Engineer: The target is a DUF2513 domain-containing protein.

Target sequence: MICDLNLIRKLILAVEAGPTGYVQDEIEINGYSEEQIGYHAYLLINAGLANGIDVTTIADTSPQWTILHLTSAGHDFADAARDESIWQKATGIAKEKAGNVTLDVMKQILIHLINKTLGFDDS

Starting minibinder: SEEEELEEIRERYLEYLEEARERIEELKDKVDEDMYDLMEDVAELLEERIEKADEIGYAYYAQIIKLVRLMKNVGGDDEAIKEELRKIKEELRQ

Here is the predicted structure of the unmutated complex.
């Protein structure tokens, strides 16, 4: 299953906007299956952006996780991803440089763009 | 307080489990008796464990989610689903 950056964005923002605690409401994202959501939760956890639990069963063909909460890095990612201008620039860079971009590369692009926006680069 | 937080977690897990038990009853006439009995046994064991627990970790939550996800896949490889339900049941009996 391929990483869908649009689903990553929607999922991480939905987790951040959701209730805090030990049980998370089932997240539904229009246009995406439960299997896609569970796999992308795994991708977020594997990238260190979220903490969660493994809920993979024998019925699954991909890792399936459920997110409990974001990490500090996850909140930073969500802050960057929320900004439409920054997100569109990041995805544009990702598509230009490579057809499929890993979540780790997207993290680096977002960090770079935030630093430029804050004026840490004189260019 | 810590006691109030534990009771909130217990209540939320039991609510989620009650939704799962309603789903099991909807499936009663749509699955064979062995499948129904396994789902019911797992749900009853989960309820008993959650009600009696002095601390409630994420393992019980994961098992409720796995039960629900297995139920959603009924009609696929039902023998594999039953085998995983038997494994969950055995884990809960320990």
């Amino acid at each position: 299953m391929i990483c869908d950056l649009n689903l990553i964005r929607k999922l991480i923002l939905a987790v951040e906007a959701g209730p805090t605690g030990y049980v998370q409401d089932e997240i539904e994202i229009n246009g995406y299956s439960e299997e896609q959501i569970g796999y992308h939760a795994y991708l977020l956890i594997n990238a260190g952006l979220a903490n969660g639990i493994d809920v993979t069963t024998i019925a699954d063909t991909s890792p399936q996780w459920t997110i409990l909460h974001l990490t500090s890095a996850g909140h930073d990612f969500a802050d960057a991803a929320r900004d439409e201008s920054i997100w569109q620039k990041a995805t544009g860079i990702a598509k230009e440089k490579a057809g499929n971009v890993t979540l780790d590369v997207m993290k680096q692009i977002l960090i770079h763009l935030i630093n430029k926006t804050l004026g840490f680069d004189d260019s | 307080s810590e006691e109030e937080e534990l009771e909130e977690i217990r209540e939320r897990y039991l609510e989620y489990l009650e939704e799962a038990r309603e789903r099991i009853e909807e499936l009663k006439d749509k699955v064979d008796e062995d499948m129904y009995d396994l789902m019911e046994d797992v749900a009853e064991l989960l309820e008993e464990r959650i009600e009696k627990a002095d601390e409630i970790g994420y393992a019980y939550y994961a098992q409720i989610i796995k039960l629900v996800r297995l139920m959603k896949n009924v009609g696929g490889d039902d023998e594999a689903i039953k085998e995983e339900l038997r494994k969950i049941k055995e884990e809960l009996r320990q």

All structures and binding effects here are computed, not measured.

Binder N73 touches target A59. Sort N73->V into one of three bins: stronger binder, weaker binder, or no change.

Analyst: Essentially no change, as predicted. Valine only grazes target A59, suggesting that this contact matters little. The starting design stays.

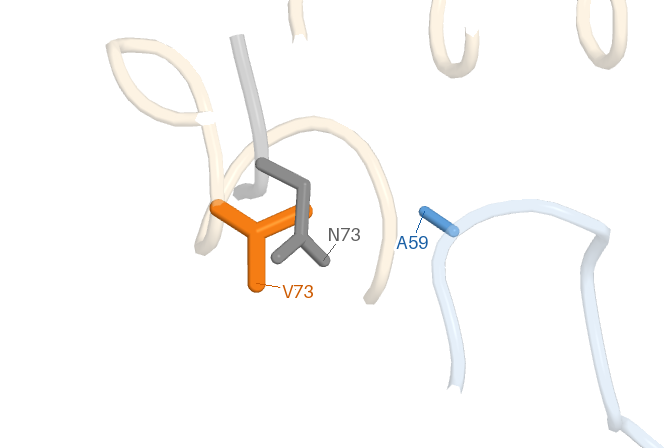
N73->V beside target A59, with the old side chain gray, the new one orange and the target blue. These views use one predicted model apiece and draw its polar contacts as dashes; the text goes by what most predictions agree on, which may be fewer bonds.

Engineer: Binder Y61 touches target V23, I53 and L68 and hydrogen-bonds to Q24's backbone, while binder A80 meets target I58. Does Y61->L/A80->F strengthen, weaken or preserve binding?

Analyst: Weakens it greatly, by this estimate. No reliable complex emerges, and this variant alone cannot separate losing one aromatic ring from adding another.

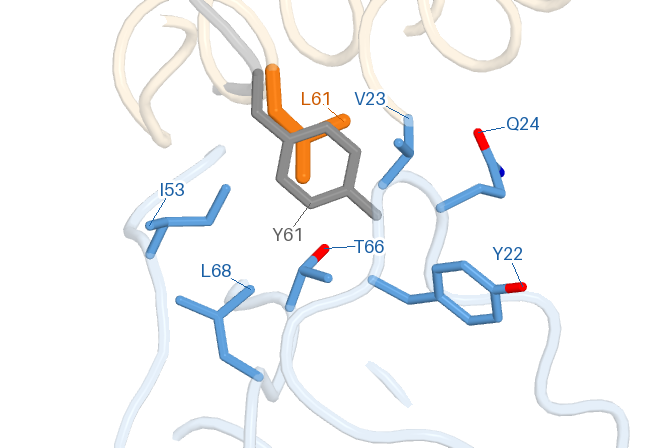
Y61->L among target V23, Q24, I53 and L68.

Engineer: Binder K72 forms salt bridges with target E26 and E34. Which way does affinity move with K72->D?

Analyst: Downward, in the prediction. Aspartate makes no lasting contact, and binder Y58, Y61 and I65 lose some packing. The two target glutamates probably repel the new negative charge.

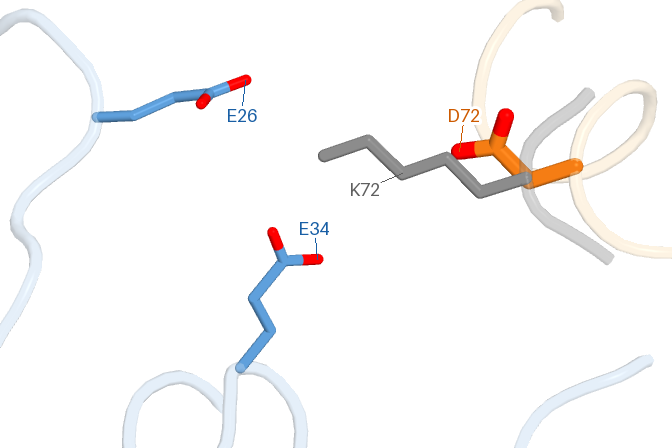
K72->D with target E26 and E34.

Engineer: Is the binder improved by Y61->L alone, replacing the helix 3 tyrosine that meets target V23, Q24, I53 and L68?

Analyst: It appears so computationally, and this becomes the best design so far. Leucine keeps only target I53, so the contacts don't explain the gain; perhaps a smaller hydrophobic side chain fits more easily. This also implicates A80->F in the earlier setback.

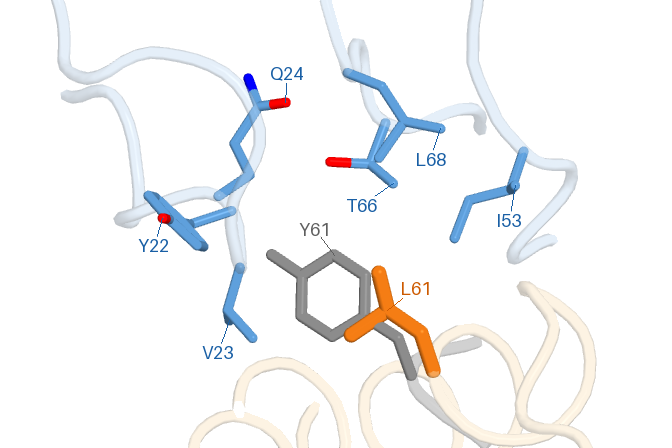
Y61->L with target V23, Q24, I53 and L68.

Engineer: Binder Y13 rests on target V23, and binder A80 on target I58. With L61 carried forward, is binding up, down or flat after Y13->R/A80->M?

Analyst: Down, as modelled. Methionine still touches target I58, but arginine loses V23, and binder R69 loses its hydrogen bond to target V55's backbone. Lost aromatic packing or extra bulk at position 80 could be responsible.

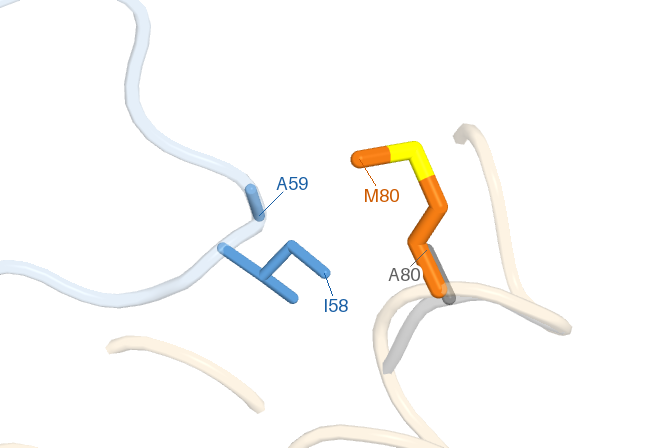
A80->M beside target I58 and A59.

Engineer: Binder R12 now touches target Y22, and binder Y58 lies against target I53 and L68. Which bin fits R12->Q/Y58->D: stronger, weaker or unchanged?

Analyst: Predicted binding is about unchanged, so neither replacement is kept. Glutamine retains target Y22, while aspartate retains I53 but loses L68. The ring at binder position 58 seems dispensable, unless the two effects cancel.

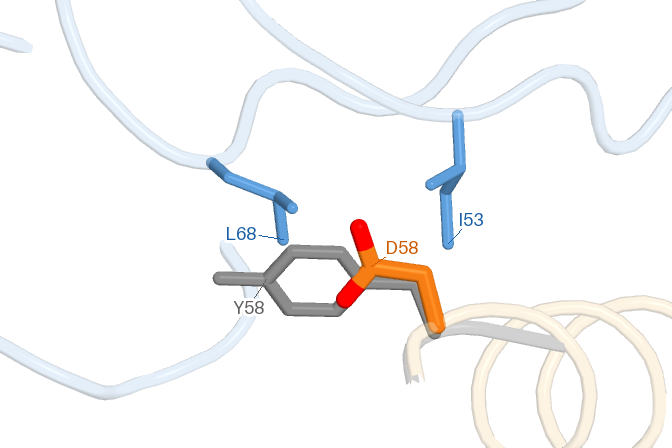
Y58->D with target I53 and L68.

Engineer: Binder R23, in helix 1, has no persistent contact with the target. What is your best estimate of what R23->L does to binding?

Analyst: Weakens it sharply, by this estimate, leaving no dependable bound arrangement. Interface contacts don't explain this. Arginine might support the binder's fold or offer a useful positive charge toward an acidic target surface.

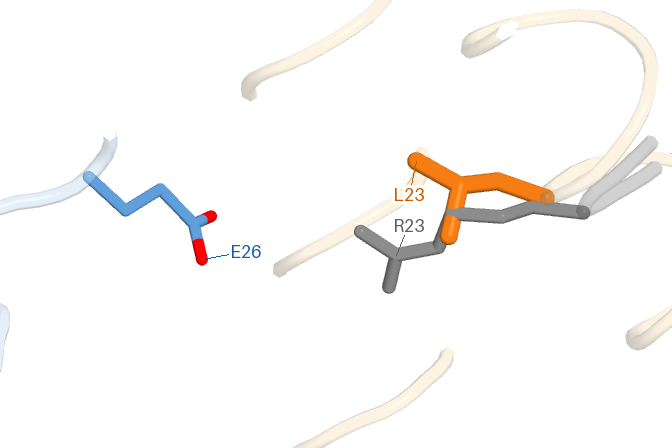
R23->L overlaid on the earlier pose, with target E26.

Engineer: In which direction does affinity move with R12->E, at the binder arginine that leans on target Y22?

Analyst: Upward, by prediction, so E12 joins L61 in the best design so far. Glutamate still touches target Y22 and adds hydrogen bonds to the backbone of Y22 and V23. A carboxylate can accept bonds from backbone NH groups, which arginine's side chain cannot, and that probably explains the gain.

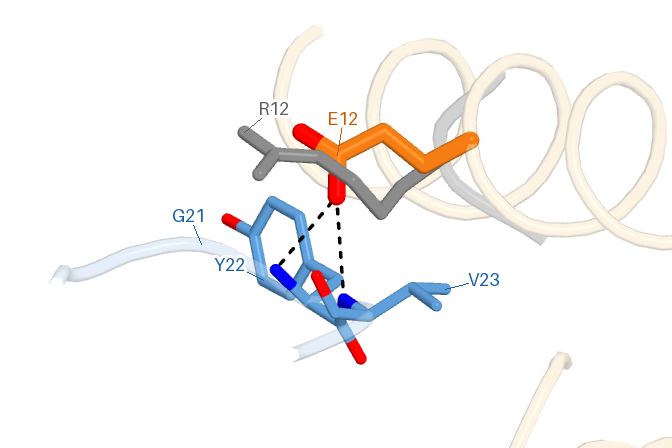
R12->E beside target G21, Y22 and V23.

Engineer: Binder E5 grazes target Y22. Binder E84 sits against target T57 and I58, hydrogen-bonding to I58's backbone. Does E5->L/E84->K improve the binder?

Analyst: It appears not; predicted binding is far worse, and the binder's placement becomes uncertain. Lysine cannot accept a backbone hydrogen bond as glutamate does, which is a plausible cause, though the leucine may contribute.

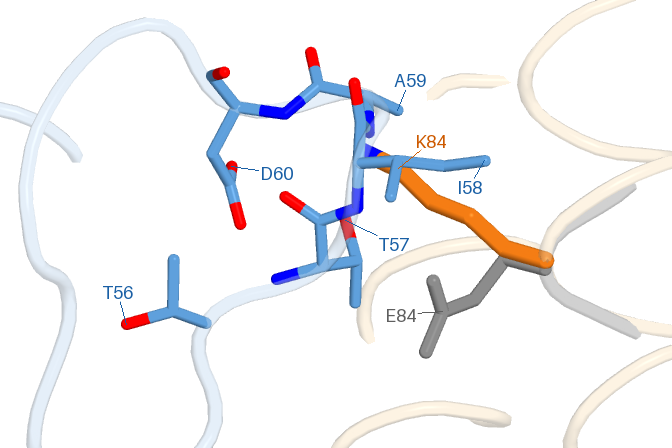
E84->K overlaid on the earlier pose, along target T56 through D60.

Engineer: Binder E12 bonds to the backbone of target Y22 and V23, and binder Y58 contacts target I53 and L68. Up, down or flat after E12->D/Y58->F?

Analyst: Far down, as computed. Phenylalanine keeps both partners, but aspartate loses its hold, and binder I65 leaves target T66. The shorter acid may not reach the backbone, although the missing tyrosine hydroxyl could also matter.

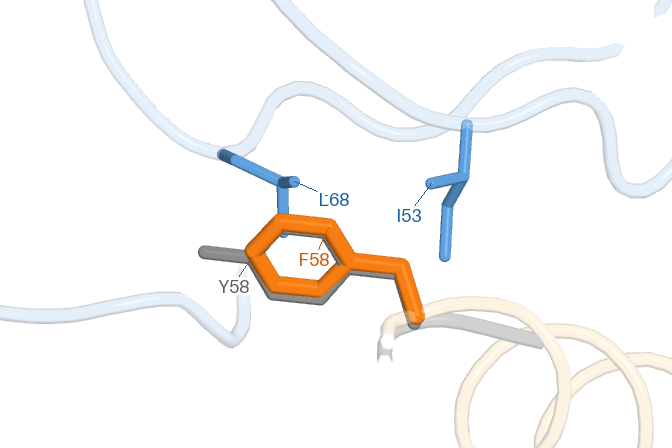
Y58->F with target I53 and L68.

Engineer: Binder A62 lightly brushes target I53, D54 and V55, and binder L70 meets target T57. Does A62->R/L70->Y count as stronger, weaker or no change?

Analyst: A much weaker binder is predicted. The pose shifts, with arginine finding no stable partner and tyrosine meeting target I58. Binder K66 loses target T57, and binder E83 loses target I58. One or both larger side chains probably crowd this face of helix 3.

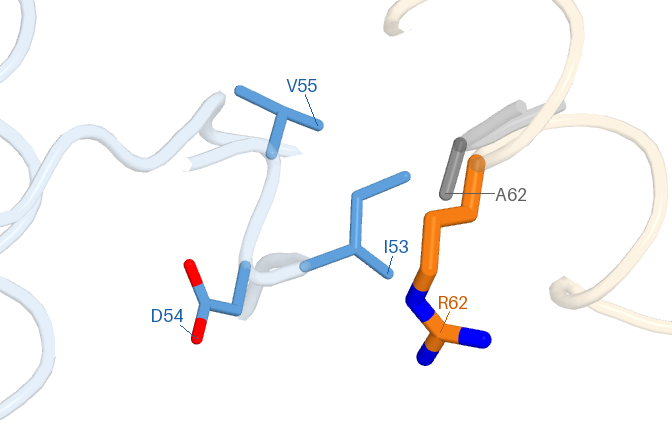
A62->R beside target I53, D54 and V55.

Engineer: Binder K66 lies along target V55 and T57, and binder A80 now touches target A59. Would K66->H/A80->L strengthen, weaken or preserve binding?

Analyst: Weaken it severely, by this estimate, with no trustworthy complex. Histidine lacks lysine's long, flexible chain, and leucine may be too large. Every variant enlarging binder A80 has fared worse, though always alongside another replacement.

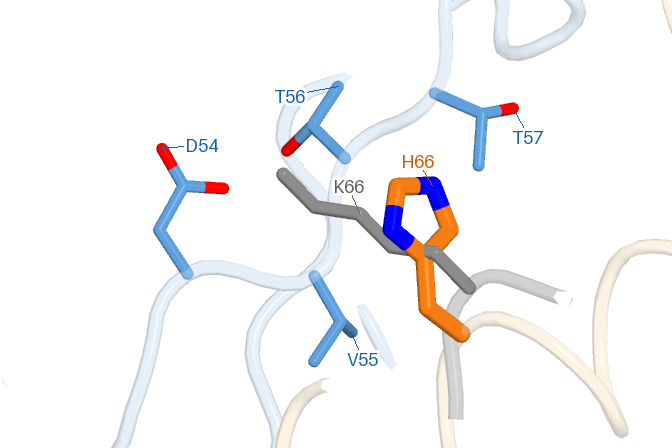
K66->H with target D54 through T57.

Engineer: Binder M71 makes no sustained target contact, while binder E83 touches target I58. Where does affinity go with M71->A/E83->Q?

Analyst: Upward, in the model, and both enter the best design so far. Alanine stays clear of the target and glutamine still meets I58, so the contacts offer no explanation. Removing a negative charge near an acidic target might help, as might altered packing within the binder; neither replacement can take sole credit.

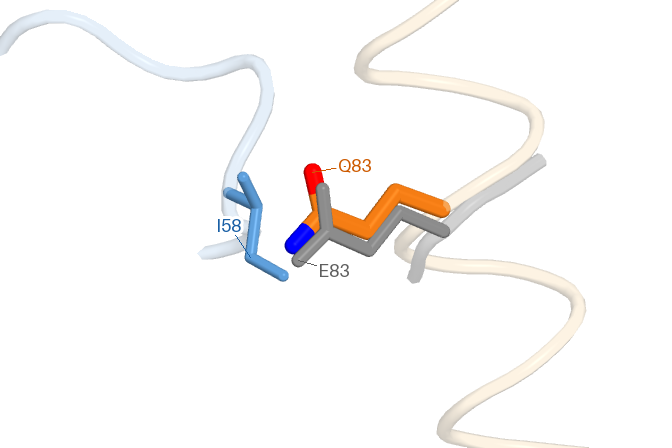
E83->Q beside target I58.

Engineer: Next door in helix 4, binder E84 touches target T57 and I58 and bonds to I58's backbone. Is E84->Q an improvement?

Analyst: It appears not; computed binding worsens greatly, and no convincing pose remains. Glutamine is nearly the same size, so the charged carboxylate probably matters as a strong hydrogen-bond acceptor. That also fits the variant containing E84->K.

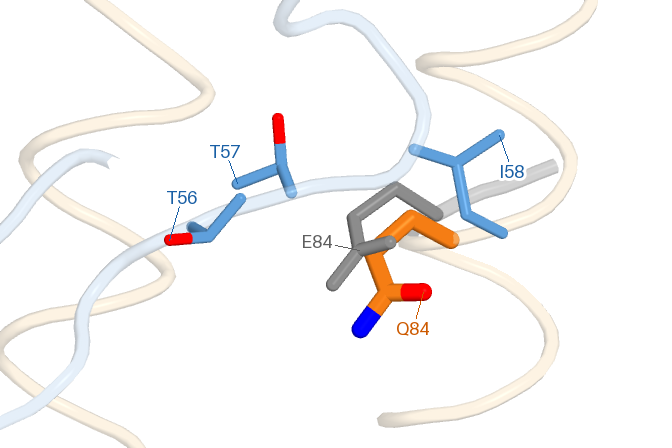
E84->Q overlaid on the earlier pose, with target T56, T57 and I58.

Engineer: Binder R69 hydrogen-bonds to target V55's backbone, forms a salt bridge with D60 and touches Q64. Binding after R69->Y: up, down or flat?

Analyst: Steeply down, by prediction, with no reliable placement on the target. Tyrosine cannot form the salt bridge, and its rigid ring probably cannot reproduce arginine's fit against this loop.

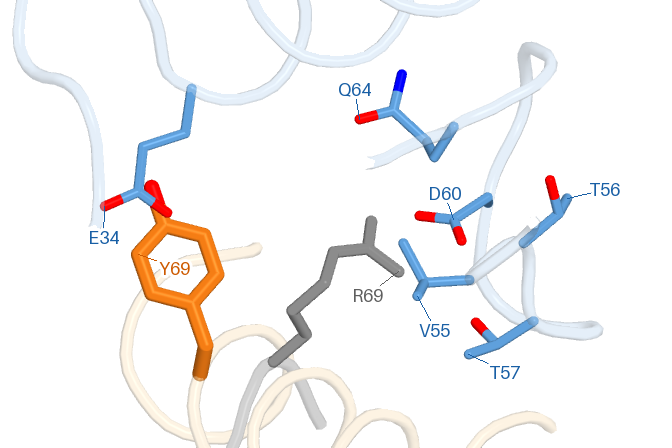
R69->Y overlaid on the earlier pose, near target V55, D60 and Q64.

Engineer: Binder I65 nestles against target V55 and T66. Sort I65->M: stronger, weaker or no change.

Analyst: Much weaker, as modelled. Methionine keeps both partners, while binder R69 gains packing against target V55 and binder A80 loses target A59. These modest changes hardly explain the drop; isoleucine's compact, branched shape may fit better than a longer, flexible chain.

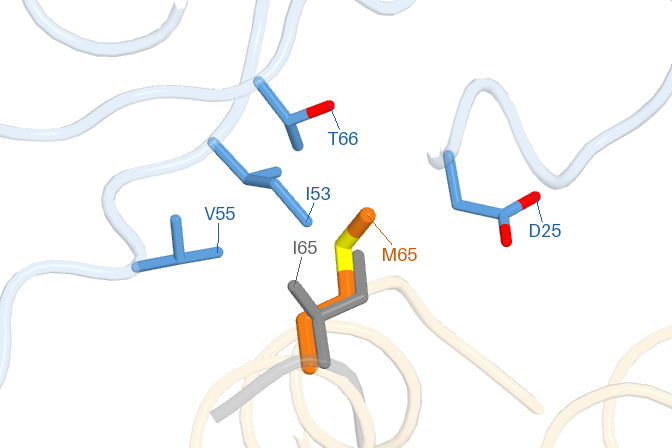
I65->M among target D25, I53, V55 and T66.

Engineer: Binder K66 contacts target V55 and T57, and binder L70 also meets that threonine. What is your estimate for binding with K66->F/L70->N?

Analyst: It weakens greatly, by this estimate, and the complex is too uncertain to describe. A bulky ring may crowd the target loop, while short, polar asparagine may give up leucine's packing. Their effects can't be separated.

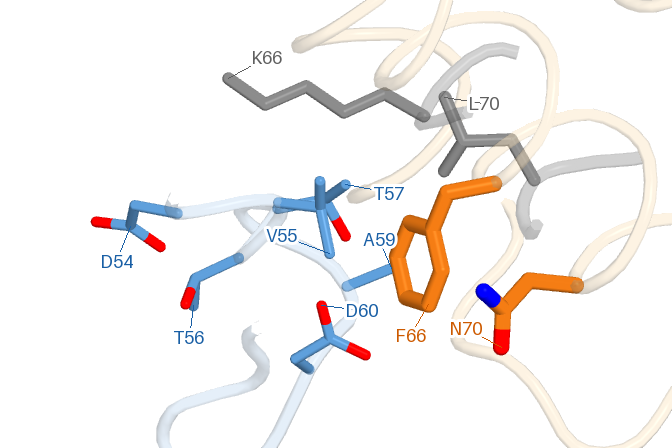
K66->F/L70->N overlaid on the earlier pose, near target V55, T56 and T57.

Engineer: Binder I9 touches target Y22, and binder L61 now meets target V23 and I53. Which way does I9->L/L61->F move affinity?

Analyst: Far downward, in the prediction. Phenylalanine keeps both partners, but binder L9 loses target Y22. Binder N73 gains target A59, while binder A80 and Q83 lose target A59 and I58, respectively. A ring at 61 may unsettle the fit, consistent with leucine outperforming tyrosine, but position 9 could matter as much.

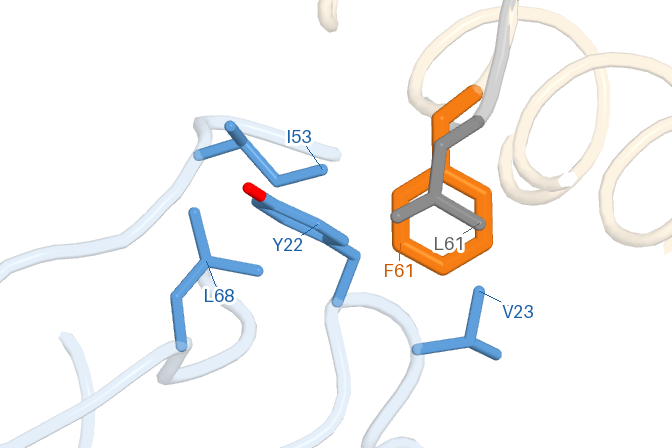
L61->F among target Y22, V23, I53 and L68.

Engineer: Is the binder improved by R69->Q, replacing the arginine that engages target V55, D60 and Q64?

Analyst: It appears not; expected binding is far worse, with no well-defined pose. Glutamine can hydrogen-bond but is shorter and neutral. Together with the tyrosine result, this suggests the site needs arginine's reach and charge.

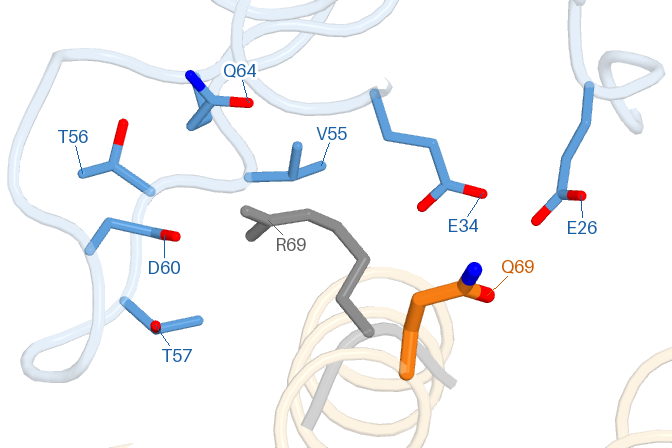
R69->Q overlaid on the earlier pose, near target V55, D60 and Q64.

Engineer: Which design is best overall?

Analyst: The one carrying R12->E/Y61->L/M71->A/E83->Q. It has a confidently modelled interface and is predicted to be far better than the start.

Its sequence: SEEEELEEIREEYLEYLEEARERIEELKDKVDEDMYDLMEDVAELLEERIEKADEIGYAYLAQIIKLVRLAKNVGGDDEAIKQELRKIKEELRQ

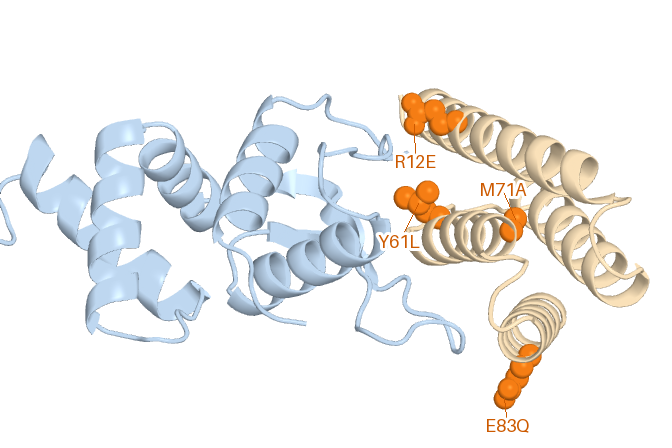
The final complex, with the target pale blue, the binder pale orange and the changed side chains as orange spheres.

Engineer: What does this target want from a binder?

Analyst: The predictions favor a closely fitted hydrophobic center on binder helix 3: L61 against target V23 and I53, and branched I65 against target V55 and T66. Binder Y58 covers target I53 and L68 but seems less demanding.

Charged side chains surround this center. Binder R69 pairs with target D60 and V55's backbone, binder K72 with target E26 and E34, and binder E84 with target I58's backbone. Binder K66, L70, small A80 and neutral Q83 line the target loop from V55 to A59, with Q83 favored in combination with A71.

On helix 1, binder I9, Y13 and Y16 supply nonpolar surface for target Y22 and V23, and binder E5 hydrogen-bonds to that tyrosine. Glutamate is favored at binder position 12, although its backbone bonds do not persist in the final model.

The predictions argue against removing the charge at binder 69 or 84, reversing it at 72, or using methionine at 65 or leucine at 23. They also discourage rings at 61 and, on the less certain evidence of paired replacements, bulkier side chains at 62, 66 and 80.